Binder mutations against a Proteocatella DUF177 domain-containing protein

Target sequence: MNLSEILSGERSTLAVDVSFDKEQANNNEYGLRFSSPVVLNGIIVKTDDQLVLNAKLSASVIGQCARCLDDVDVSVSEDIIVYLVSGDEIFLEEHDTYVISENHVDLMDLCFIEILNQIPYKLLCKEDCLGMCPVCGSNFNKVQCKCSMSDENIDARFDKLKEMIK

Starting minibinder: GYMRRESLKLIDELEERGFKRVAETMRRNLEKAKTDEHLDFVLHMLGLMSGTNSEKVLKAHARKVRKFLENN

Predicted starting complex, target first:
Amino acid sequence: MNLSEILSGERSTLAVDVSFDKEQANNNEYGLRFSSPVVLNGIIVKTDDQLVLNAKLSASVIGQCARCLDDVDVSVSEDIIVYLVSGDEIFLEEHDTYVISENHVDLMDLCFIEILNQIPYKLLCKEDCLGMCPVCGSNFNKVQCKCSMSDENIDARFDKLKEMIK
Amino acid sequence: GYMRRESLKLIDELEERGFKRVAETMRRNLEKAKTDEHLDFVLHMLGLMSGTNSEKVLKAHARKVRKFLENN
Repeated sequence: MNLSEILSGERSTLAVDVSFDKEQANNNEYGLRFSSPVVLNGIIVKTDDQLVLNAKLSASVIGQCARCLDDVDVSVSEDIIVYLVSGDEIFLEEHDTYVISENHVDLMDLCFIEILNQIPYKLLCKEDCLGMCPVCGSNFNKVQCKCSMSDENIDARFDKLKEMIK
Repeated sequence: GYMRRESLKLIDELEERGFKRVAETMRRNLEKAKTDEHLDFVLHMLGLMSGTNSEKVLKAHARKVRKFLENN
């Protein structure tokens, strides 16, 4: 999206009404899998030398169960406020900034970062998920394996295996 | 302990791969981690970060860790 007119002061607001189809959205660097378009509707406002995106963000995302790695549907429907800033040094501890390049903002990438932040940490396929074998990766909700385990190595091996699978 | 040592190892690998600022951010995140749940999340996210060479993606993950620690 071109920001030249709002940056120059020719206008104080800029409407944002964009939709990225499922195929576009699924071409991303974050490993996000979408089952719907990504929709962003709102406004960019320039106030007090600040550039602020105020919008509604919606998408359906397929996550992975934290215990067994099966697919889990996640619905994102949030109001977001994002400060559009120039320069890497303006990266604040606040999660509501996005660094722009020249006079353009990559709205699709901004949506991906905001969606990534909205996905819960403990995403489970079901509340009583049995998880998976840390040795062979068998999903205990579906099968039982014959692997033997030691208590001290289970968590570390499980975490390492999760990395390798992804 | 154990989770802290593995996390430090993965953070050192981030720095060796050229992502010094991300590694520094993750060291601060690890220092703020107080519970087993915090340590589990930090280690999980470091595992995901080992699978990408995109600094943009790495920064997004590091920010998500900071938000989690602040809210939990």

All structures and effects on binding here are computed predictions, not measurements.

Step 1. Problem: Is Arg63Lys predicted to weaken or strengthen binding? Solution: Neither; it holds about steady. In the binder's fourth helix, Arg63 rests against target His95 and hydrogen-bonds to the backbone of His95 and Thr97. Lysine instead forms salt bridges with target Asp96 and Glu114, apparently an even trade. The starting design remains the current lead.

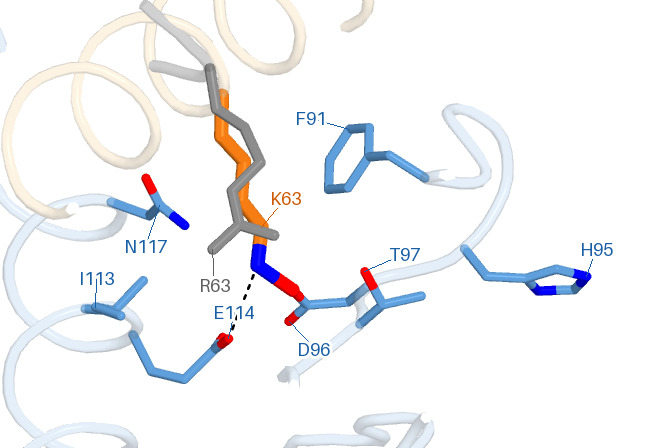
Arg63Lys near target His95, Asp96, Thr97 and Glu114, with the old side chain gray, the new one orange and target residues blue. In every panel, a dashed line is a polar contact in that particular model; the text follows the consensus of the predictions, so the two can differ.

Step 2. Problem: How does Arg21Lys + Ser50Thr + Lys56Arg rate for predicted binding? Solution: Harmful, most likely, so it is dropped. Binder Arg21 (helix 2) only grazes target Asp88, and Ser50 (helix 3) has no steady partner, but Lys56 (helix 4) forms salt bridges with target Glu29 and Asp109. Arginine keeps that charge in a different shape. The variant cannot be placed reliably, and the cause is unresolved.

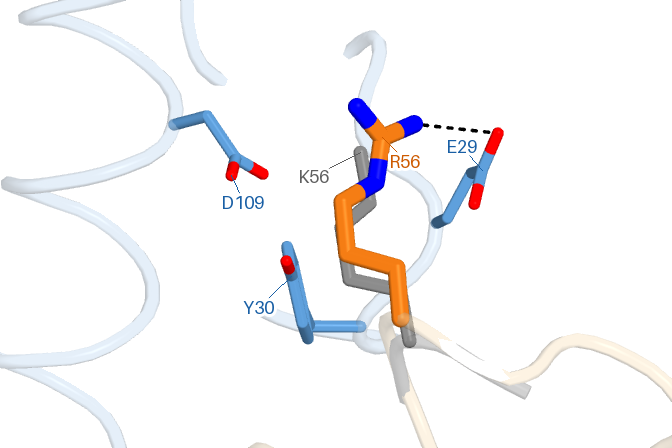
Lys56Arg beside target Glu29, Tyr30 and Asp109.

Step 3. Problem: Does Leu43Val + Lys59Asp + Lys64Phe make a weaker predicted binder? Solution: Yes, far weaker, with no dependable bound structure, and it is discarded. Binder Leu43 (helix 3) has no regular target contact. In helix 4, aspartate puts a like charge where Lys59 pairs with target Asp88, and phenylalanine cannot supply Lys64's hydrogen bonds to the backbone of target Leu116 and Ile119. Either could contribute.

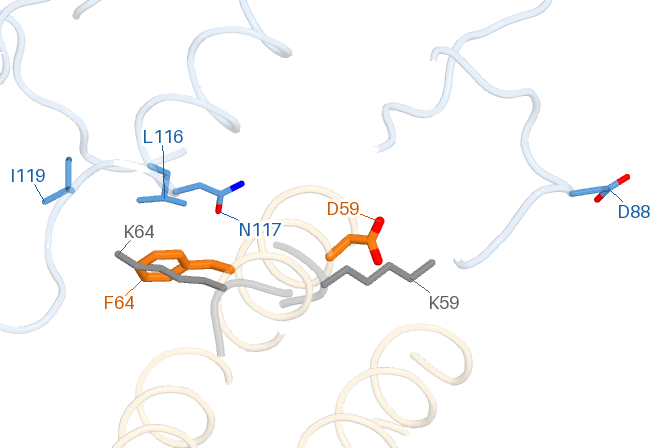
Lys64Phe and Lys59Asp with target Asp88, Leu116 and Ile119.

Step 4. Problem: Should Arg66Lys weaken or strengthen modelled binding? Solution: Neither, and the current lead stands. This helix 4 residue still lies against target Glu93 but gives up its hydrogen bond to that residue's backbone, while binder Arg63 gains a salt bridge with target Asp96. The lost bond seems dispensable or compensated.

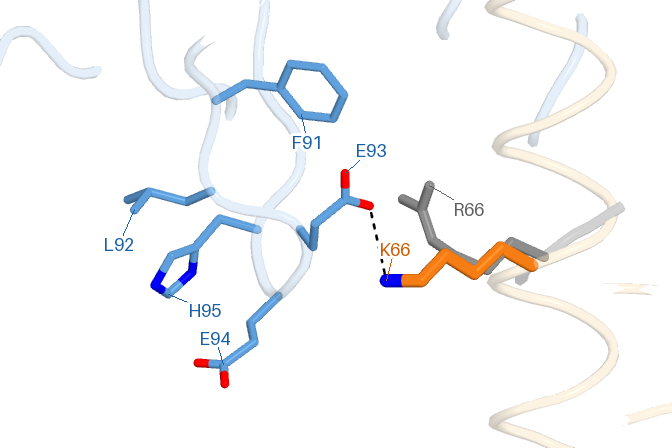
Arg66Lys beside target Glu93, Glu94 and His95.

Step 5. Problem: How does Ala60Ser rate for predicted binding? Solution: Probably harmful, and it is not kept. Binder Ala60, in helix 4, lightly brushes target Tyr30, Leu116 and Asn117. The serine variant has no trustworthy placement. A hydroxyl may be costly in this partly nonpolar spot, and serine also favors a helix less than alanine does.

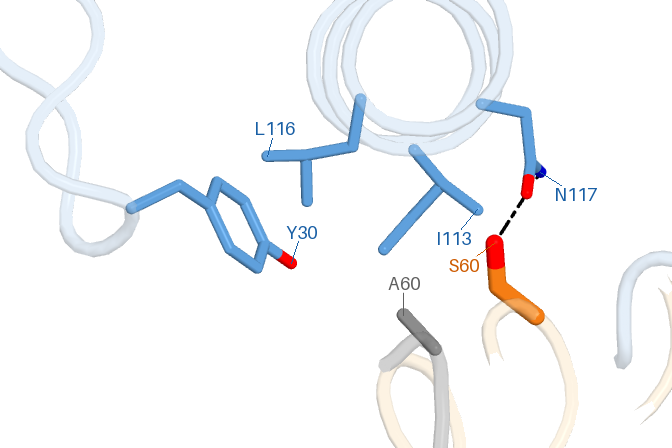
Ala60Ser among target Tyr30, Ile113, Leu116 and Asn117.

Step 6. Problem: Does Thr25Arg + Arg63Lys + Glu70Lys make a weaker predicted binder? Solution: No, a stronger one, which becomes the current lead. The binder shifts, and two positions without steady partners engage: Arg25 (helix 2) pairs with target Asp88, and Lys70 (helix 4) hydrogen-bonds to the target's Glu93 backbone. Lys63 bridges target Asp96 and Glu114, bonds to the Thr97 backbone and touches Ile113. Added positive charge plausibly suits this acidic surface. Arg63Lys alone was neutral, and the gain cannot be assigned to one mutation.

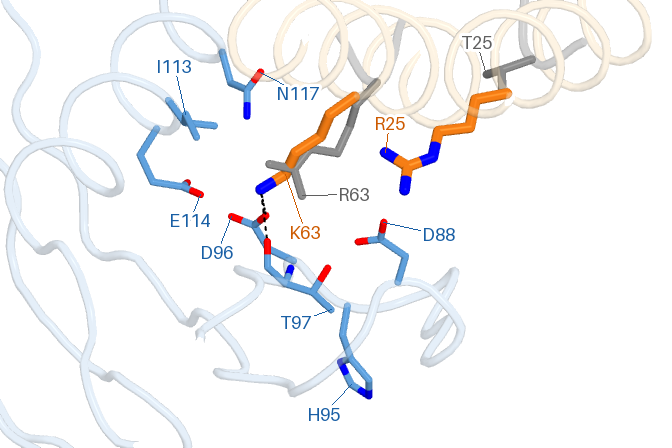
Arg63Lys and Thr25Arg with target Asp88, Asp96, Thr97 and Glu114.

Step 7. Problem: Is Asp40Tyr + Lys56Met + Ala60Ile expected to weaken or strengthen binding? Solution: To weaken it greatly, so it is rejected. Binder Asp40 (helix 3) hydrogen-bonds to target Tyr121, Lys56 pairs with target Glu29 and Asp109, and Ala60 sits against target Tyr30. The mutations remove two charges and add bulk at position 60. Any of these might matter, but the new complex is too uncertain to tell.

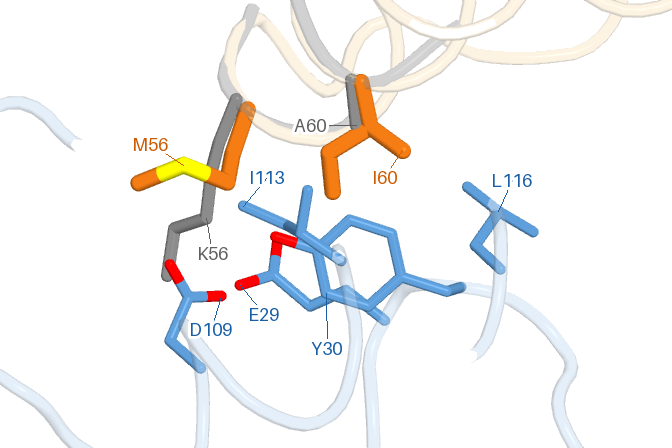
Lys56Met and Ala60Ile, overlaid on the earlier design's pose, near target Glu29, Tyr30 and Asp109.

Step 8. Problem: How does His61Tyr rate for predicted binding? Solution: Beneficial, most likely, and it joins the current lead. Binder His61, in helix 4, scarcely reaches target Leu116, whereas tyrosine settles against it. The larger ring probably covers this nonpolar side chain better, outweighing the lost contact between binder Lys56 and target Tyr30.

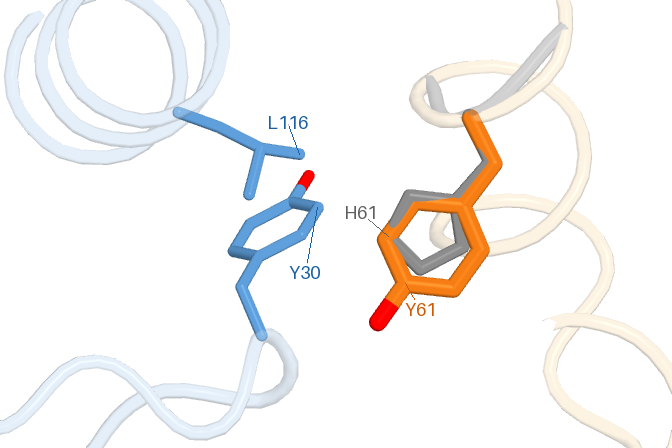
His61Tyr near target Tyr30 and Leu116, with the old binder overlaid on the new pose.

Step 9. Problem: Does Leu48Phe + Tyr61His + Lys63Arg make a weaker predicted binder? Solution: Yes, and it is set aside. Binder position 48 (helix 3) has no steady target contact either way. Arg63 keeps lysine's polar partners but loses target Ile113, and His61 again only skims target Leu116. The binder shifts, bringing its Arg66 against target Phe91 and its Phe68 against target Tyr121. Step 8 makes losing tyrosine a reasonable suspect.

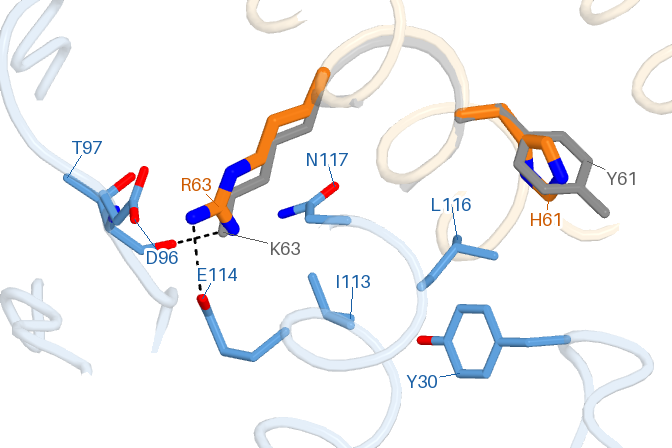
Lys63Arg and Tyr61His with target Asp96, Ile113, Glu114 and Leu116.

Step 10. Problem: Should Phe41Met weaken or strengthen modelled binding? Solution: Strengthen it, by a large margin, giving a new current lead. Both residues at this helix 3 position lie against target Tyr121, but with methionine the binder's Phe68 reaches that ring too. A flexible, unbranched side chain may let the binder fit around the tyrosine more closely.

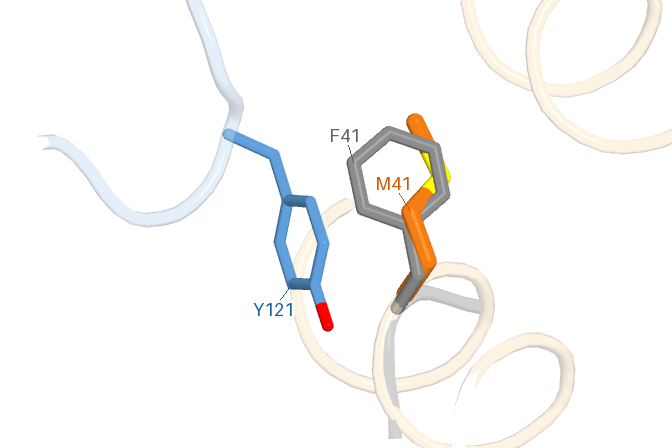
Phe41Met beside target Tyr121.

Step 11. Problem: How does Arg21Met + Ser54Ala + Lys67Val rate for predicted binding? Solution: Very harmful, most likely; it is dropped, and no bound arrangement is convincing. Binder Arg21 is at the fringe of target Glu89. Ser54, in the loop before helix 4, hydrogen-bonds to target Glu29, while Lys67 (helix 4) bridges target Asp96 and Glu114 and touches Asn117. Alanine and valine cannot make those polar interactions, a plausible though unseparated cost.

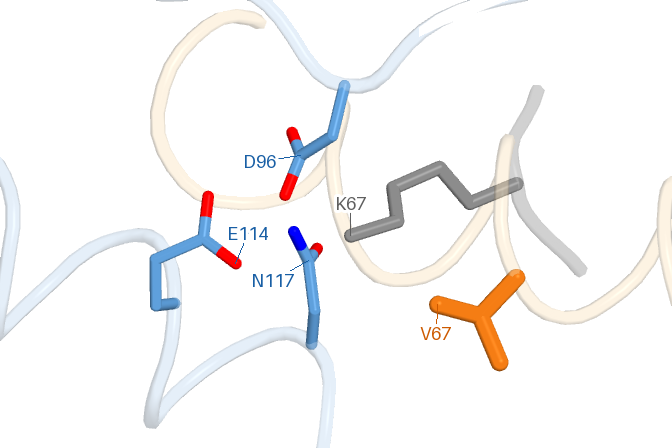
Lys67Val, overlaid on the earlier design's pose, near target Asp96, Glu114 and Asn117.

Step 12. Problem: Does Met41Arg + Arg66Tyr + Lys70Thr make a weaker predicted binder? Solution: Yes, much weaker, so the current lead stays. Binder Arg41 still meets target Tyr121, and Tyr66 still bonds to the target's Glu93 backbone. However, the short Thr70 loses lysine's bonds to the backbone of target Glu93 and Glu94. Binder Asp40 also loses its salt bridge with target Lys122, and binder Lys64 leaves target Asn117. The damage may be shared.

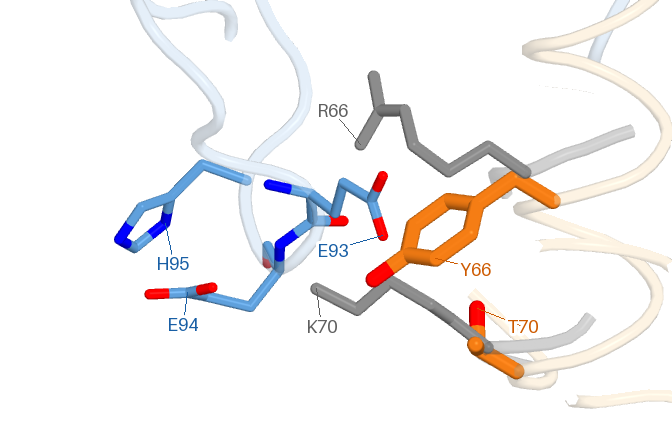
Arg66Tyr and Lys70Thr beside target Glu93, Glu94 and His95.

Step 13. Problem: Is Met41Ala predicted to weaken or strengthen binding? Solution: To weaken it sharply, and methionine stays. Alanine still touches target Tyr121, though binder Lys64 loses contact with target Asn117. A methyl group probably covers too little of the ring. Since the bulkier phenylalanine also trails methionine, fit seems to matter more than size alone.

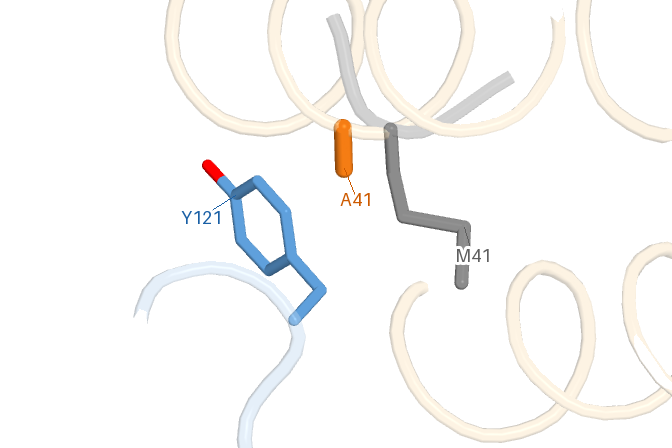
Met41Ala beside target Tyr121.

Step 14. Problem: How does Asp40Tyr + Lys56Glu + Arg66Ser rate for predicted binding? Solution: Most likely very harmful, and it is discarded without a credible bound structure. Tyrosine cannot keep binder Asp40's salt bridge with target Lys122, and serine may be too short to reach the target's Glu93 backbone. Glu56 puts negative charge where lysine pairs with target Glu29 and Asp109. Repulsion is plausible, but is not tested separately.

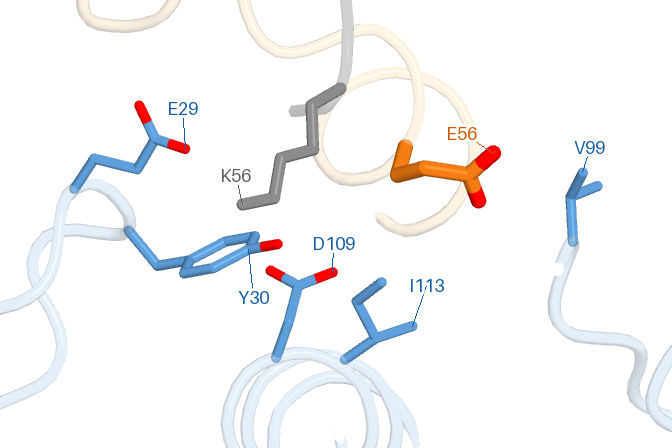
Lys56Glu near target Glu29, Tyr30 and Asp109.

Step 15. Problem: Does Lys56Tyr make a weaker predicted binder? Solution: Yes, far weaker, so lysine is retained. The salt bridges with target Glu29 and Asp109 give way to a glancing contact with target Tyr30. This lone mutation suggests that the charge pairing matters. Arginine appeared only in a losing combination, so positive charge alone may not suffice.

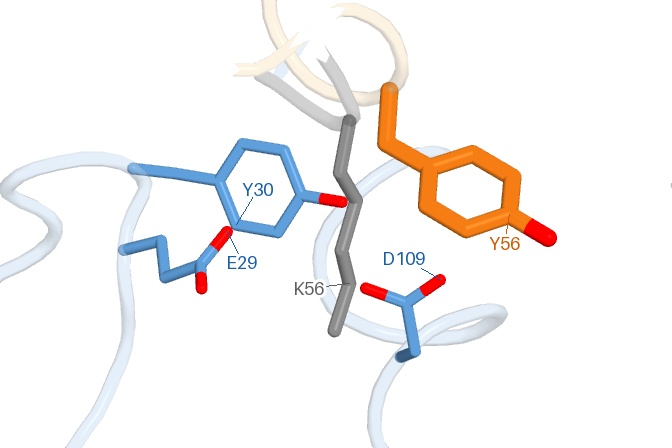
Lys56Tyr beside target Glu29, Tyr30 and Asp109.

Step 16. Problem: Should Arg21Trp + Met41Leu + Lys64Arg weaken or strengthen modelled binding? Solution: Weaken it severely, and it is not adopted. Binder Trp21 finds no steady partner, and Leu41 still contacts target Tyr121. Arg64 keeps target Asn117 and the Ile119 backbone and reaches Tyr121, but loses Leu116. Binder Ala60 trades target Tyr30 for Ile113, and binder Lys63 loses target Asp96 and Thr97. Helix 4 appears to sit less well, though which mutation is responsible is unclear.

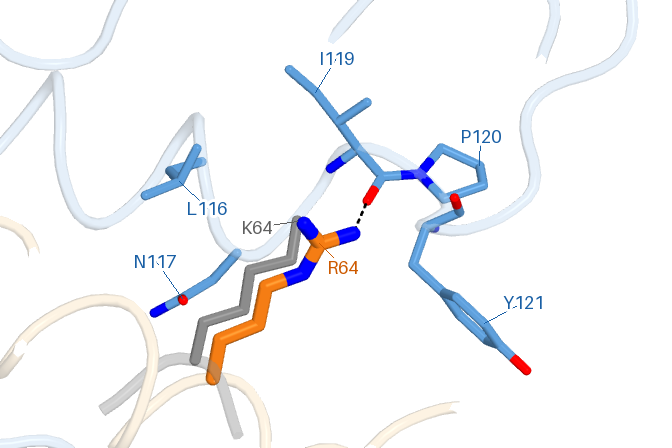
Lys64Arg among target Leu116, Asn117, Ile119 and Tyr121.

Step 17. Problem: How does Arg66Pro rate for predicted binding? Solution: Very harmful, in all likelihood, and it is rejected. The bond to the target's Glu93 backbone disappears, but lysine gave that up harmlessly in step 4. More likely, proline, which lacks a backbone NH, distorts helix 4. Consistent with this, binder Lys63 loses target Glu114, and binder Lys64 no longer nestles against target Leu116 and Asn117.

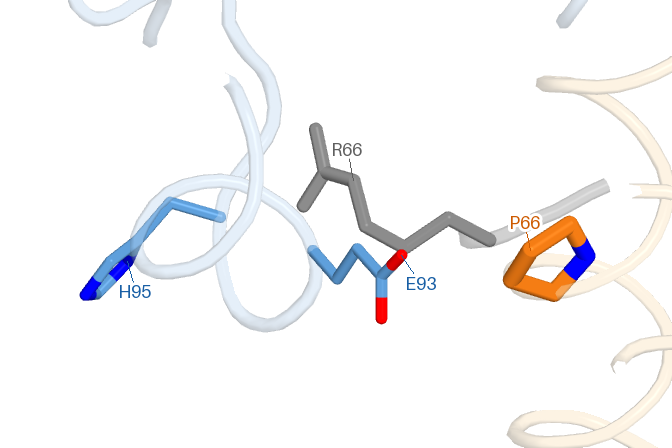
Arg66Pro near target Glu93 and His95.

Step 18. Problem: Does Arg21Lys make a weaker predicted binder? Solution: No, it is about unchanged, and the current lead stands. Lysine exchanges a faint contact with target Glu89 for a salt bridge with Asp88, and binder Arg66 gains contact with target Phe91. A new charge pair at the interface's edge seems to add little.

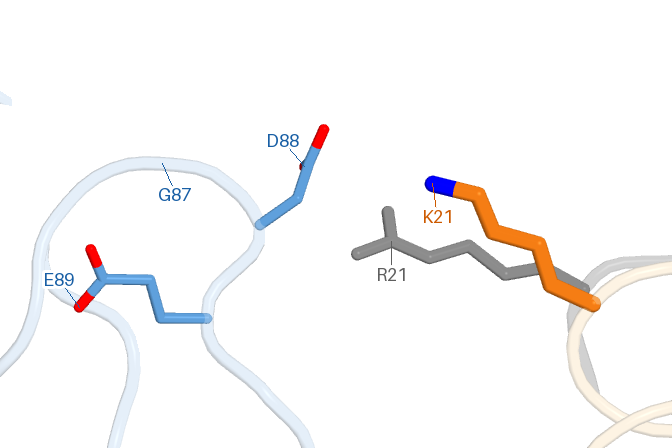
Arg21Lys beside target Gly87, Asp88 and Glu89.

The best design comes from step 10 and carries Thr25Arg + Phe41Met + His61Tyr + Arg63Lys + Glu70Lys. It is predicted to bind far better than the start, with a confidently modelled interface.

Final sequence: GYMRRESLKLIDELEERGFKRVAERMRRNLEKAKTDEHLDMVLHMLGLMSGTNSEKVLKAYAKKVRKFLKNN

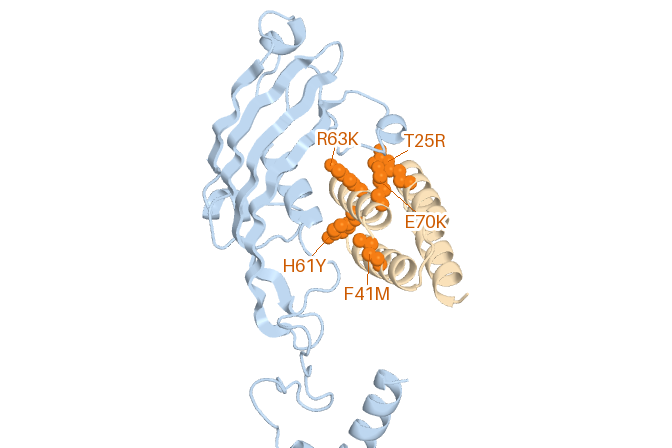
The whole final complex, with the target pale blue, the binder pale orange and side chains that differ from the start as orange spheres.

The predictions favor a binder that meets this target's acidic residues with positive charge, mostly from an intact fourth helix. Binder Lys56 pairs with target Glu29 and Asp109, binder Lys63 and Lys67 with target Asp96 and Glu114, and binder Arg25 and Lys32 with target Glu89 and Glu93, respectively. Binder Lys64, Arg66 and Lys70 hydrogen-bond to the target's backbone. Of these residues, Lys56 has the clearest individual support, while positions 63 and 66 accept either lysine or arginine.

They also favor well-fitted nonpolar contacts: methionine at binder position 41, alongside Phe68 and His44, against target Tyr121; tyrosine at 61 against target Leu116; and alanine at 60 against target Tyr30. Binder Asp40, which engages target Tyr121 and Lys122, and Ser54, which bonds to target Glu29, look worth keeping, although they were changed only in combinations.

The predictions argue against replacing the binder's Lys56 with tyrosine, shrinking Met41 to alanine, putting serine at 60 or placing proline at 66. Combinations that strip positive charge from helix 4 also fare consistently badly.